This site poses a problem of mixed chemistry: basic, acidic and small nonpolar side chains crowd together on strands and loops, so a binder must match opposite charges and cover greasy surface within one patch. The target is a 2Fe-2S ferredoxin-type domain-containing protein from a Gammaproteobacteria bacterium, and the binder is a nanobody.

Target sequence: MDGTFTVRLRKSGQTVEVGPDESILTALNRIGVHHPSSCWGGMCGVCLARVASGDPDHRDFILNERERQSKLIVLCCSRSLSPVLELDL

Starting nanobody: EVQLLESGGGLVQPGGSLRLSCAASGRNFRTYIMAWFRQAPGKERELVSEIYESGRTDYADSVKGRFTISRDNSKNTLYLQMNSLKPEDTAVYYCNALIEERRRIRNYWGQGTLVTVSS

Predicted starting complex, target first:
């Protein structure tokens, strides 16, 4: 069962709780944080961010292992294994 | 409820140094993710430095090499040593803590301490 975890936007210090019924992307939009220019041209519909700390629960079918080791996460579908996931946003 | 109280701010000349302290209440201080943020007049609050339970530290590019974050778990105190201060470092500095309480993550802020760098 998916649980709730907290996302910390490290650059601003904002936090948002991500519930089991929503994506990280939806939770960010809910608090008025839009992810500008996060879709890099050919990756339309995929919102990428870099993980500053925490343990991502990758649920995408887009990132390869090298990209995941480079601390990338897909915000529209992936979650967190740790109680806090910090993003470099 | 955790309380954070900053101290050590003041007026200093360019090139000078200050050491900020943040006294934290609460039991499991060593497990807190602690950070310093700052807010200059007319600007948004920005990360200065962060320290994790593991001892890993991160710094904003603008302060790297000049500022050092540290913590003393025996005194429940976070520090920021600020060297080679510049006028652009003028801001209110805030202590921040992310703390797990009752299976929830809480985001606590201090009230801030003013640092003014001016001749």

All structures and binding changes here are computed, with none measured at the bench. Numbering runs sequentially along each chain rather than by an antibody scheme. Each step mutates the template, the best nanobody so far, and is compared with it. Residues belong to the binder unless marked as the target's.

## Step 1

What does Ala35Leu/Glu100Asp/Arg104Gly, spanning CDR1 and CDR3, do?

Result: Computed binding goes down sharply, and the template stays. Glycine cannot keep Arg104's salt bridge to target Glu17, while Ala35 and Glu100 only graze target Arg8 and Pro83, respectively. No reliable complex emerges, and blame cannot be divided.

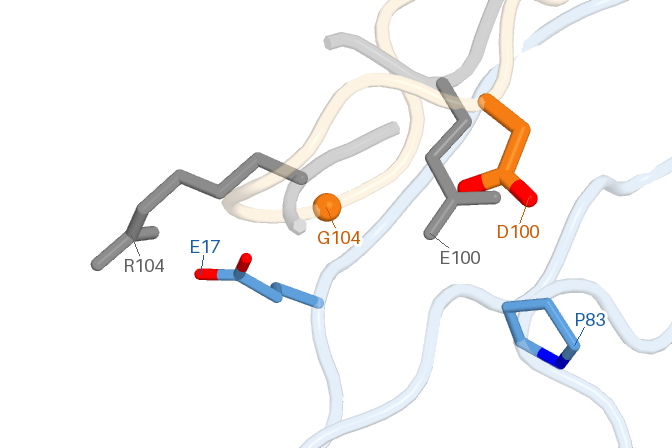
Glu100Asp/Arg104Gly near target Glu17 and Pro83, with old side chains gray, new ones orange and target residues blue. The close-ups each come from a single predicted structure, whose polar contacts are dashed; the text counts only contacts that most of the models share.

## Step 2

How does Leu98Met, in CDR3, fare?

Result: It is a large predicted loss and is dropped. Leu98 rests against target Arg8 and Val84. Methionine is also nonpolar, though longer and more flexible, so the old contacts hardly explain why the model cannot place this variant.

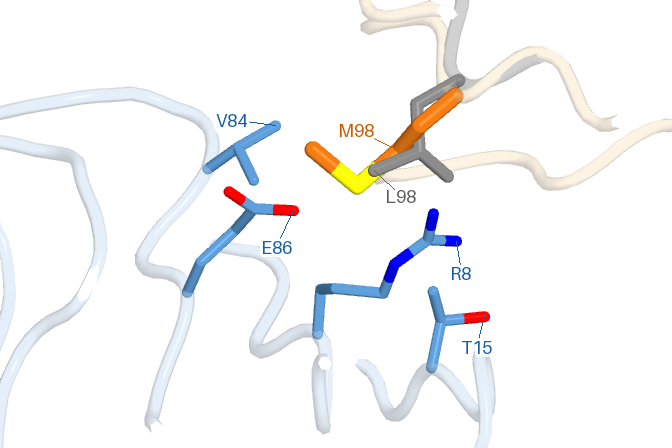
Leu98Met with target Arg8, Thr15, Val84 and Glu86.

## Step 3

What follows from Tyr52Thr/Asp58Glu in CDR2, joined by Asn96Gly in CDR3?

Result: Predicted affinity falls steeply, leaving the template unchanged. Tyr52 hydrogen-bonds to target Arg10 and Glu86, Asp58 pairs with target Arg10, and Asn96 hydrogen-bonds to target Arg8. Disturbing these polar links together may explain the uncertain docking.

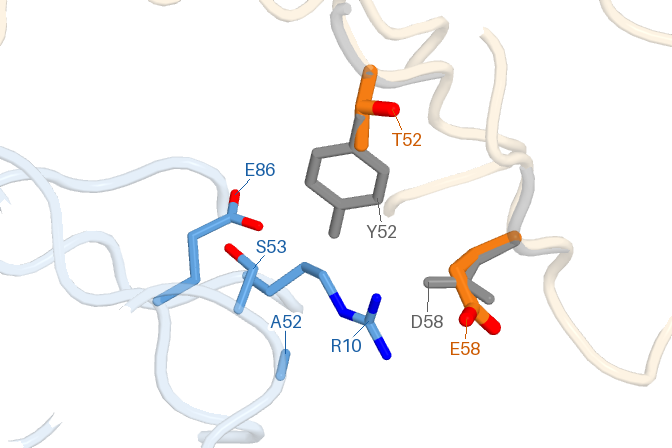
Tyr52Thr/Asp58Glu with target Arg10, Ser53 and Glu86.

## Step 4

How does Glu50Asn/Arg56Met/Leu98Lys, in CDR2 and CDR3, compare?

Result: It comes out far behind in the prediction, lacks a dependable pose and is discarded. Neutral asparagine cannot form Glu50's salt bridges to target Arg8 and Arg10, and lysine may be repelled by target Arg8. Methionine replaces Arg56, which hydrogen-bonds to the target's Ala52 backbone.

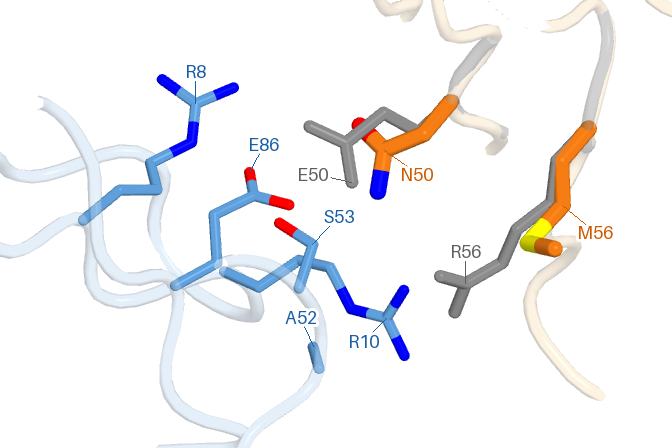
Glu50Asn/Arg56Met with target Arg8, Arg10, Ala52 and Glu86.

## Step 5

What is the effect of Ala35Ile, in CDR1?

Result: The variant is a much poorer predicted binder and is not kept. Ala35 just brushes target Arg8. Neither isoleucine here nor leucine in step 1 yields a credible complex, which suggests little room for a branched side chain.

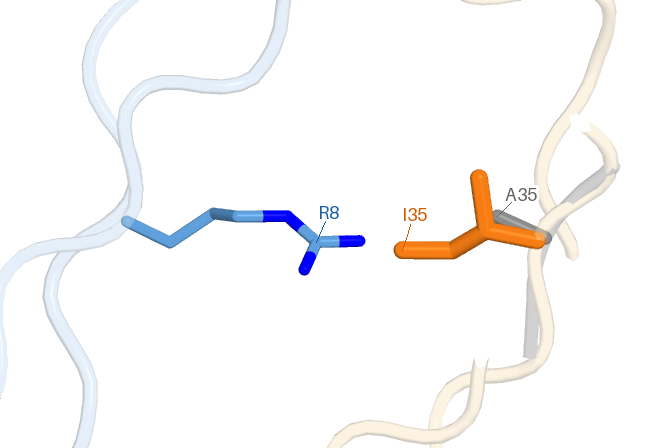
Ala35Ile beside target Arg8.

## Step 6

What happens with Ile33Thr/Tyr52Phe/Asp58Trp, across CDR1 and CDR2?

Result: Computed binding drops a long way, so the template stands. Ile33 only skims target Glu86. Phenylalanine lacks Tyr52's hydrogen-bonding hydroxyl, and tryptophan puts neutral bulk where Asp58 pairs with target Arg10. Either may contribute, but the pose is too uncertain to tell.

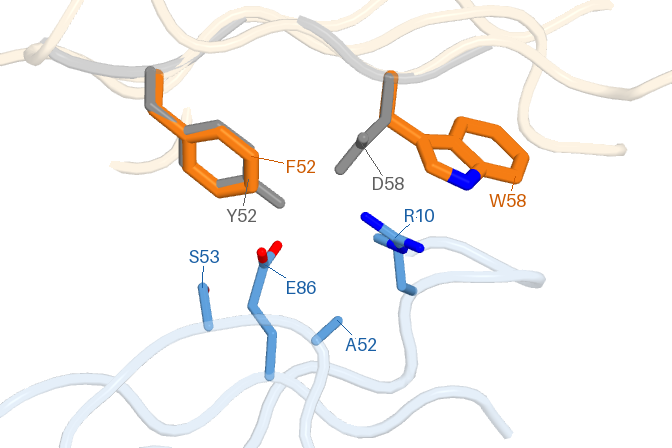
Tyr52Phe/Asp58Trp with target Arg10, Ser53 and Glu86.

## Step 7

Where does Ile105Gln, in CDR3, leave the design?

Result: Far behind in the prediction, and it is set aside. Ile105 lies against target Thr6 and Val84. A polar amide probably covers their methyl groups poorly, though there is no trustworthy structure to inspect.

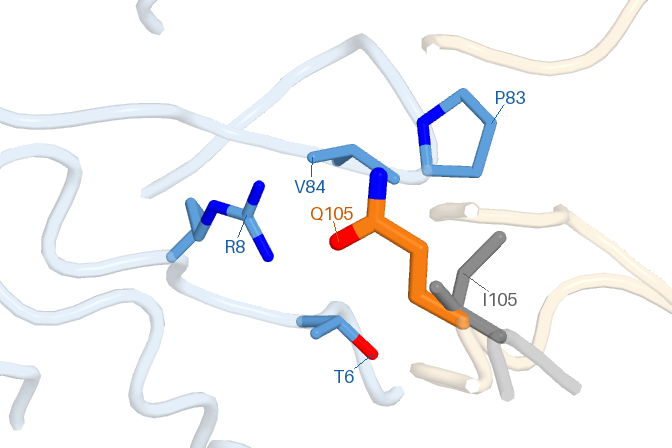
Ile105Gln with target Thr6, Arg8, Pro83 and Val84.

## Step 8

What does Glu101Pro, also in CDR3, bring?

Result: A heavy predicted loss, so it is dropped. Glu101 has no lasting contact with the target, and contacts therefore do not explain why the variant fails to dock convincingly.

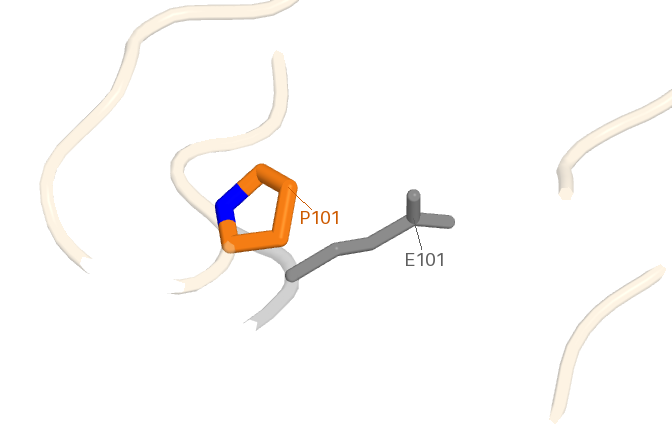
Glu101Pro, with no target residue close enough to draw.

## Step 9

What happens when Met34Gln, in CDR1, joins Leu98Met/Glu101Pro?

Result: Predicted affinity rises sharply, and this becomes the template. Met98 keeps leucine's contacts with target Arg8 and Val84 and also reaches target Thr6 and Thr15. Tyr32 settles against target Pro83 and Val84, and Ile33 against target Arg8. Meanwhile, Phe37's packing and Glu50's salt bridge with target Arg8 disappear, as does Leu47's backbone hydrogen bond to target Lys11.

Positions 34 and 101 make no steady target contact before or after. Since the other two mutations each lose alone, Gln34 may help indirectly by shifting the loops, but it is never tested by itself.

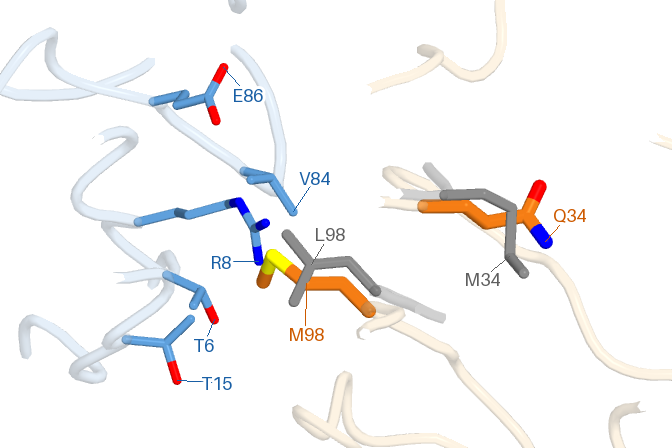
Leu98Met/Met34Gln with target Thr6, Arg8, Thr15 and Val84.

## Step 10

How does Arg56Ser/Met98Leu/Pro101Gln, in CDR2 and CDR3, perform?

Result: Computed binding is about level, and the template is retained. Ser56 loses the hydrogen bond to the target's Ala52 backbone, and Gln101 stays out of contact. Leu98 still meets target Arg8, Thr15 and Val84, while Ile105 takes over target Thr6. Neither Met98 nor Pro101 appears essential with Gln34 present.

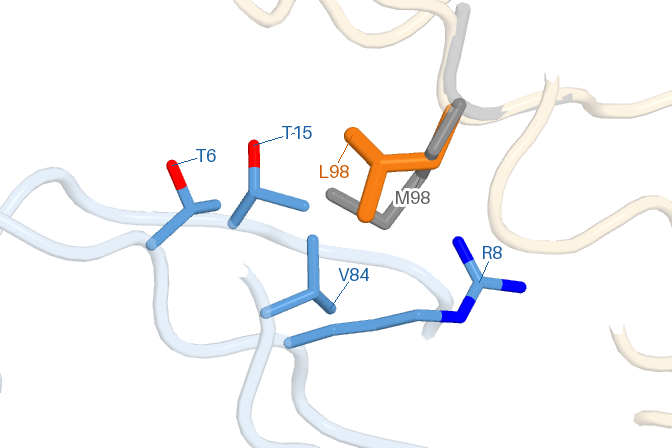
Met98Leu with target Thr6, Arg8, Thr15 and Val84.

## Step 11

What does Tyr52Thr, in CDR2, do by itself?

Result: It gives a clear predicted gain and becomes the template. Threonine gives up tyrosine's hydrogen bond to target Glu86 and only grazes target Ser53, and Arg56 releases the target's Ala52 backbone. However, Phe37 now lies against target Lys11, and Glu50 against target Arg10. The smaller residue may let this face settle closer. Step 3 included the same mutation, but with other changes and an earlier template.

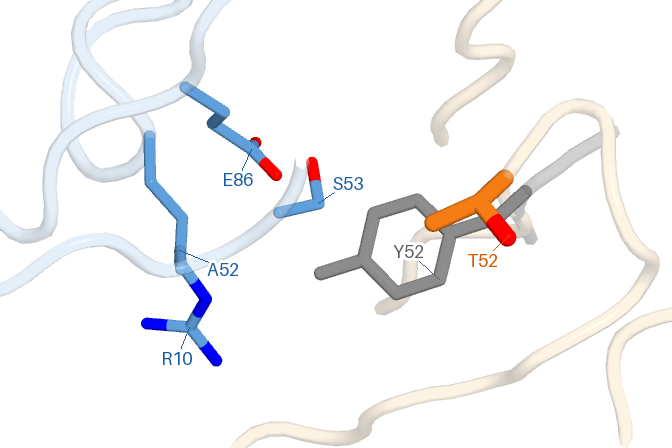
Tyr52Thr with target Arg10, Ser53 and Glu86.

## Step 12

What comes of Tyr32Ile/Tyr59Val/Arg104Lys, one mutation in each CDR?

Result: Computed binding goes down, and the template holds. Ile32 keeps target Val84 but loses target Pro83. Lys104 preserves the salt bridge to target Glu17 without arginine's packing, and Met98 leaves target Thr6. Position 59 has no steady contact either way. Thinner packing plausibly accounts for the loss.

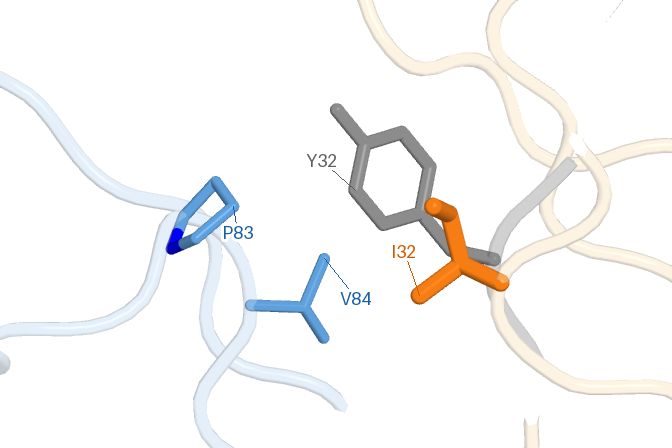
Tyr32Ile with target Pro83 and Val84.

## Step 13

How does Glu50Gln, in CDR2, affect the design?

Result: Predicted affinity falls, so Glu50 stays. Glutamine replaces an awkward closeness to the like-charged target Glu86 with a hydrogen bond, but loses both the salt bridge and the packing with target Arg10. Pairing with that arginine appears to be worth more than relieving the repulsion.

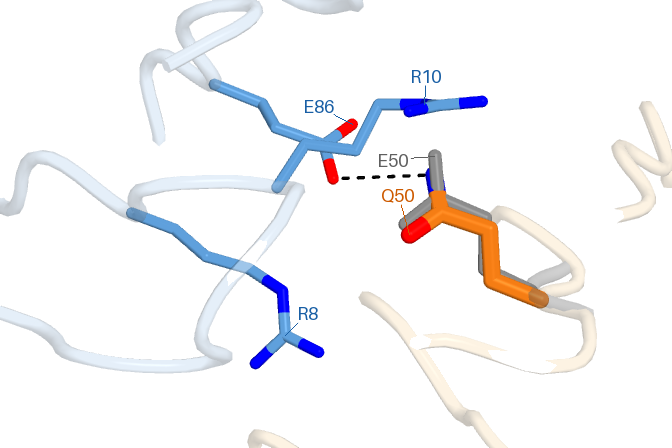
Glu50Gln with target Arg8, Arg10 and Glu86.

## Step 14

What is the outcome of Ile33Asp/Asn96Asp/Asn107His, in CDR1 and CDR3?

Result: The variant trails badly in the prediction, has no settled pose and is dropped. Ile33 lies against target Arg8 and Glu86, and the latter may repel aspartate. Asn96 hydrogen-bonds to target Arg8, and Asn107 to the target's Gly13 backbone. Offering that arginine more negative charge does not rescue this combination.

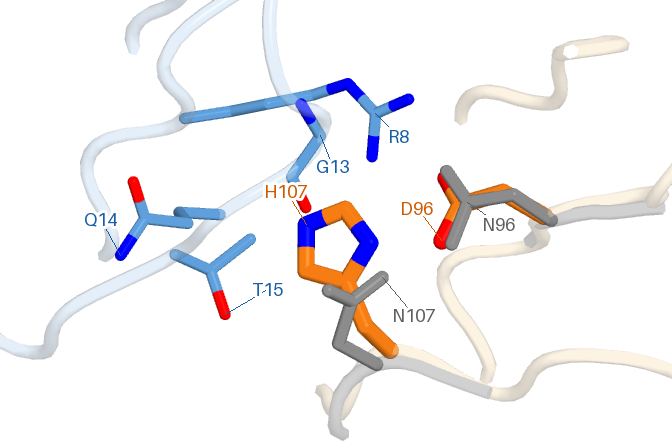
Asn107His/Asn96Asp with target Arg8, Gly13 and Thr15.

## Step 15

How does Tyr32Arg/Arg104Pro/Asn107Leu, in the same two loops, fare?

Result: It is a far poorer predicted binder and is not carried forward. Arginine replaces the ring covering target Pro83 and Val84, proline cannot pair with target Glu17, and leucine's side chain cannot hydrogen-bond to target Gly13. With docking unresolved, any of these could matter.

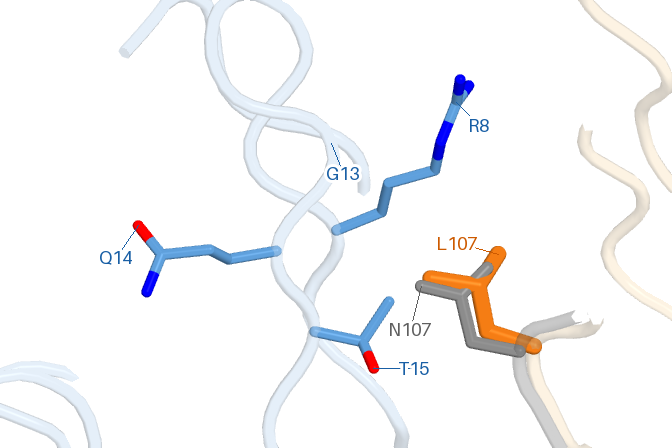
Asn107Leu with target Arg8, Gly13 and Thr15.

## Step 16

What does Asn96Leu, in CDR3, do alone?

Result: Computed binding plunges, and Asn96 stays. Leucine is similar in size but cannot accept the hydrogen bond from target Arg8, and no convincing complex forms. Glycine and aspartate also appear only in losing combinations, consistent with a preference for the neutral amide.

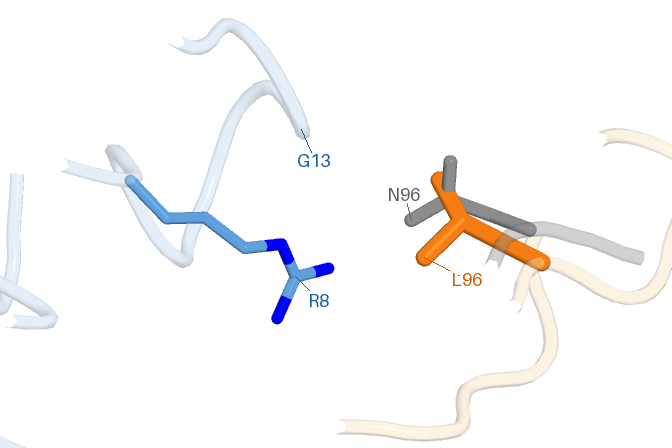
Asn96Leu with target Arg8 and Gly13.

## Step 17

What follows from Tyr32Phe/Ile105Met/Asn107Thr, in CDR1 and CDR3?

Result: The outcome is a predicted loss, leaving the template in place. Phe32 keeps target Pro83 and Val84, while position 105 shifts from target Pro83 to target Thr6 and Val84. Thr107 hydrogen-bonds to target Thr15 instead of the target's Gly13 backbone, and Phe37 leaves target Lys11. The lost backbone bond is a possible cause, though not isolated.

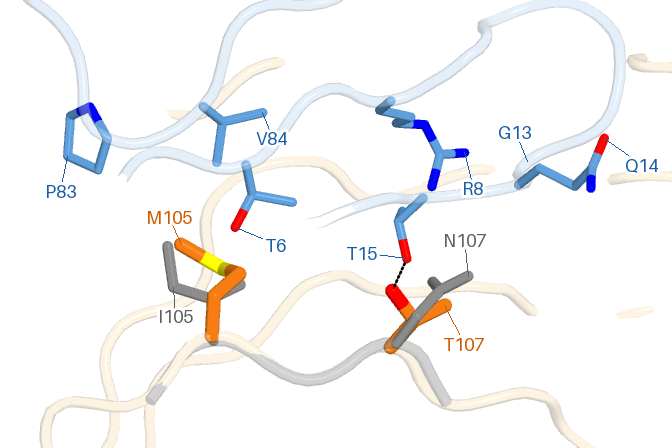
Ile105Met/Asn107Thr with target Thr6, Gly13, Thr15, Pro83 and Val84.

## Step 18

How does Met98Tyr, in CDR3, compare?

Result: Predicted affinity falls drastically, and the mutation is discarded. Met98 nestles among target Thr6, Arg8, Thr15 and Val84. A rigid aromatic ring is probably too large for that space, although the model offers no firm pose to show it.

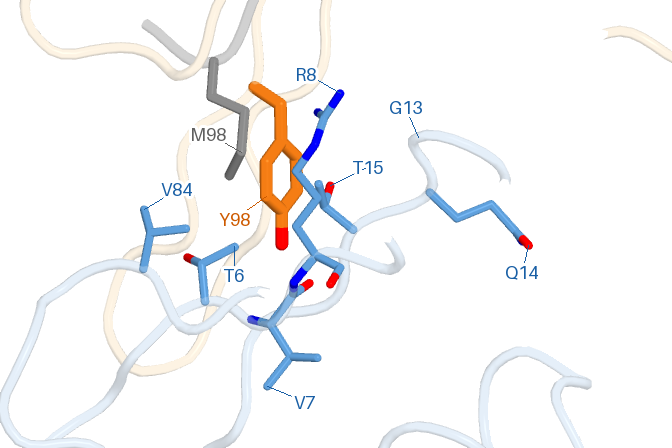
Met98Tyr with target Thr6, Arg8, Thr15 and Val84.

## Step 19

What happens with Gln34Met/Ser54Asp/Met98Ile, spread over the CDRs?

Result: It comes out far behind in the prediction, cannot be placed reliably and is dropped. Neither Gln34 nor Ser54 steadily touches the target. Isoleucine, branched near the backbone, may fit poorly against target Arg8 and Val84. Removing Gln34 may also matter, but these effects cannot be separated.

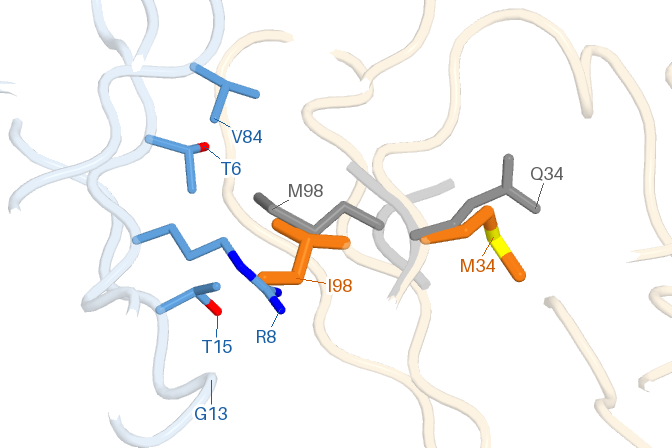
Met98Ile/Gln34Met with target Thr6, Arg8, Thr15 and Val84.

## The resulting design

The best design is the template from step 11, carrying Met34Gln/Tyr52Thr/Leu98Met/Glu101Pro. It is a far better predicted binder than the start, with a confidently modelled interface.

Final nanobody: EVQLLESGGGLVQPGGSLRLSCAASGRNFRTYIQAWFRQAPGKERELVSEITESGRTDYADSVKGRFTISRDNSKNTLYLQMNSLKPEDTAVYYCNAMIEPRRRIRNYWGQGTLVTVSS

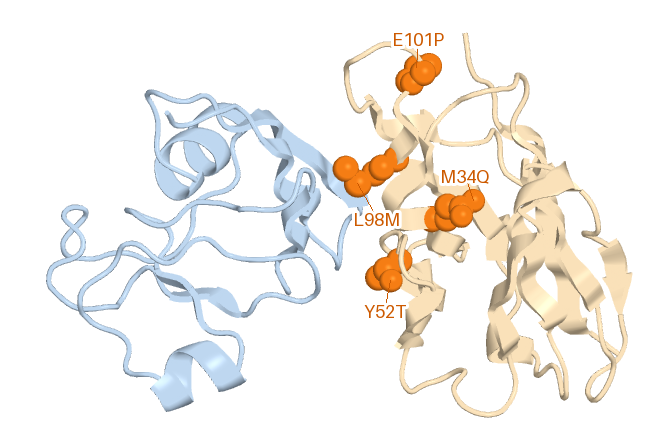
The final complex, with the target pale blue, the binder pale orange and side chains that differ from the start as orange spheres.

## What this target wants

The predictions favor matched polar partners: acidic Glu50 and Asp58 for target Arg10, the amide of Asn96 for target Arg8, basic Arg104 for target Glu17, and Asn107 for the target's Gly13 backbone. Single mutations support Glu50 and Asn96, while the evidence for the others comes from combinations.

The modelled packing centers on methionine or leucine at 98, among target Arg8, Thr15 and Val84. An aromatic residue at 32 and nonpolar Ile105 cover the target's Pro83 and Val84 patch, and Ile33 meets target Arg8 and Glu86. Framework residues Phe37, Leu47 and Trp109 lie along target Arg10 to Gly13. The predictions also favor small threonine at 52 and, more tentatively, glutamine at 34, which seems to act indirectly.

They argue against bulk at 35, tyrosine at 98, glutamine at 105, leucine at 96 and neutralizing Glu50. These preferences can depend on context, since mutations that lose alone can belong to a combination that comes out well ahead in the prediction.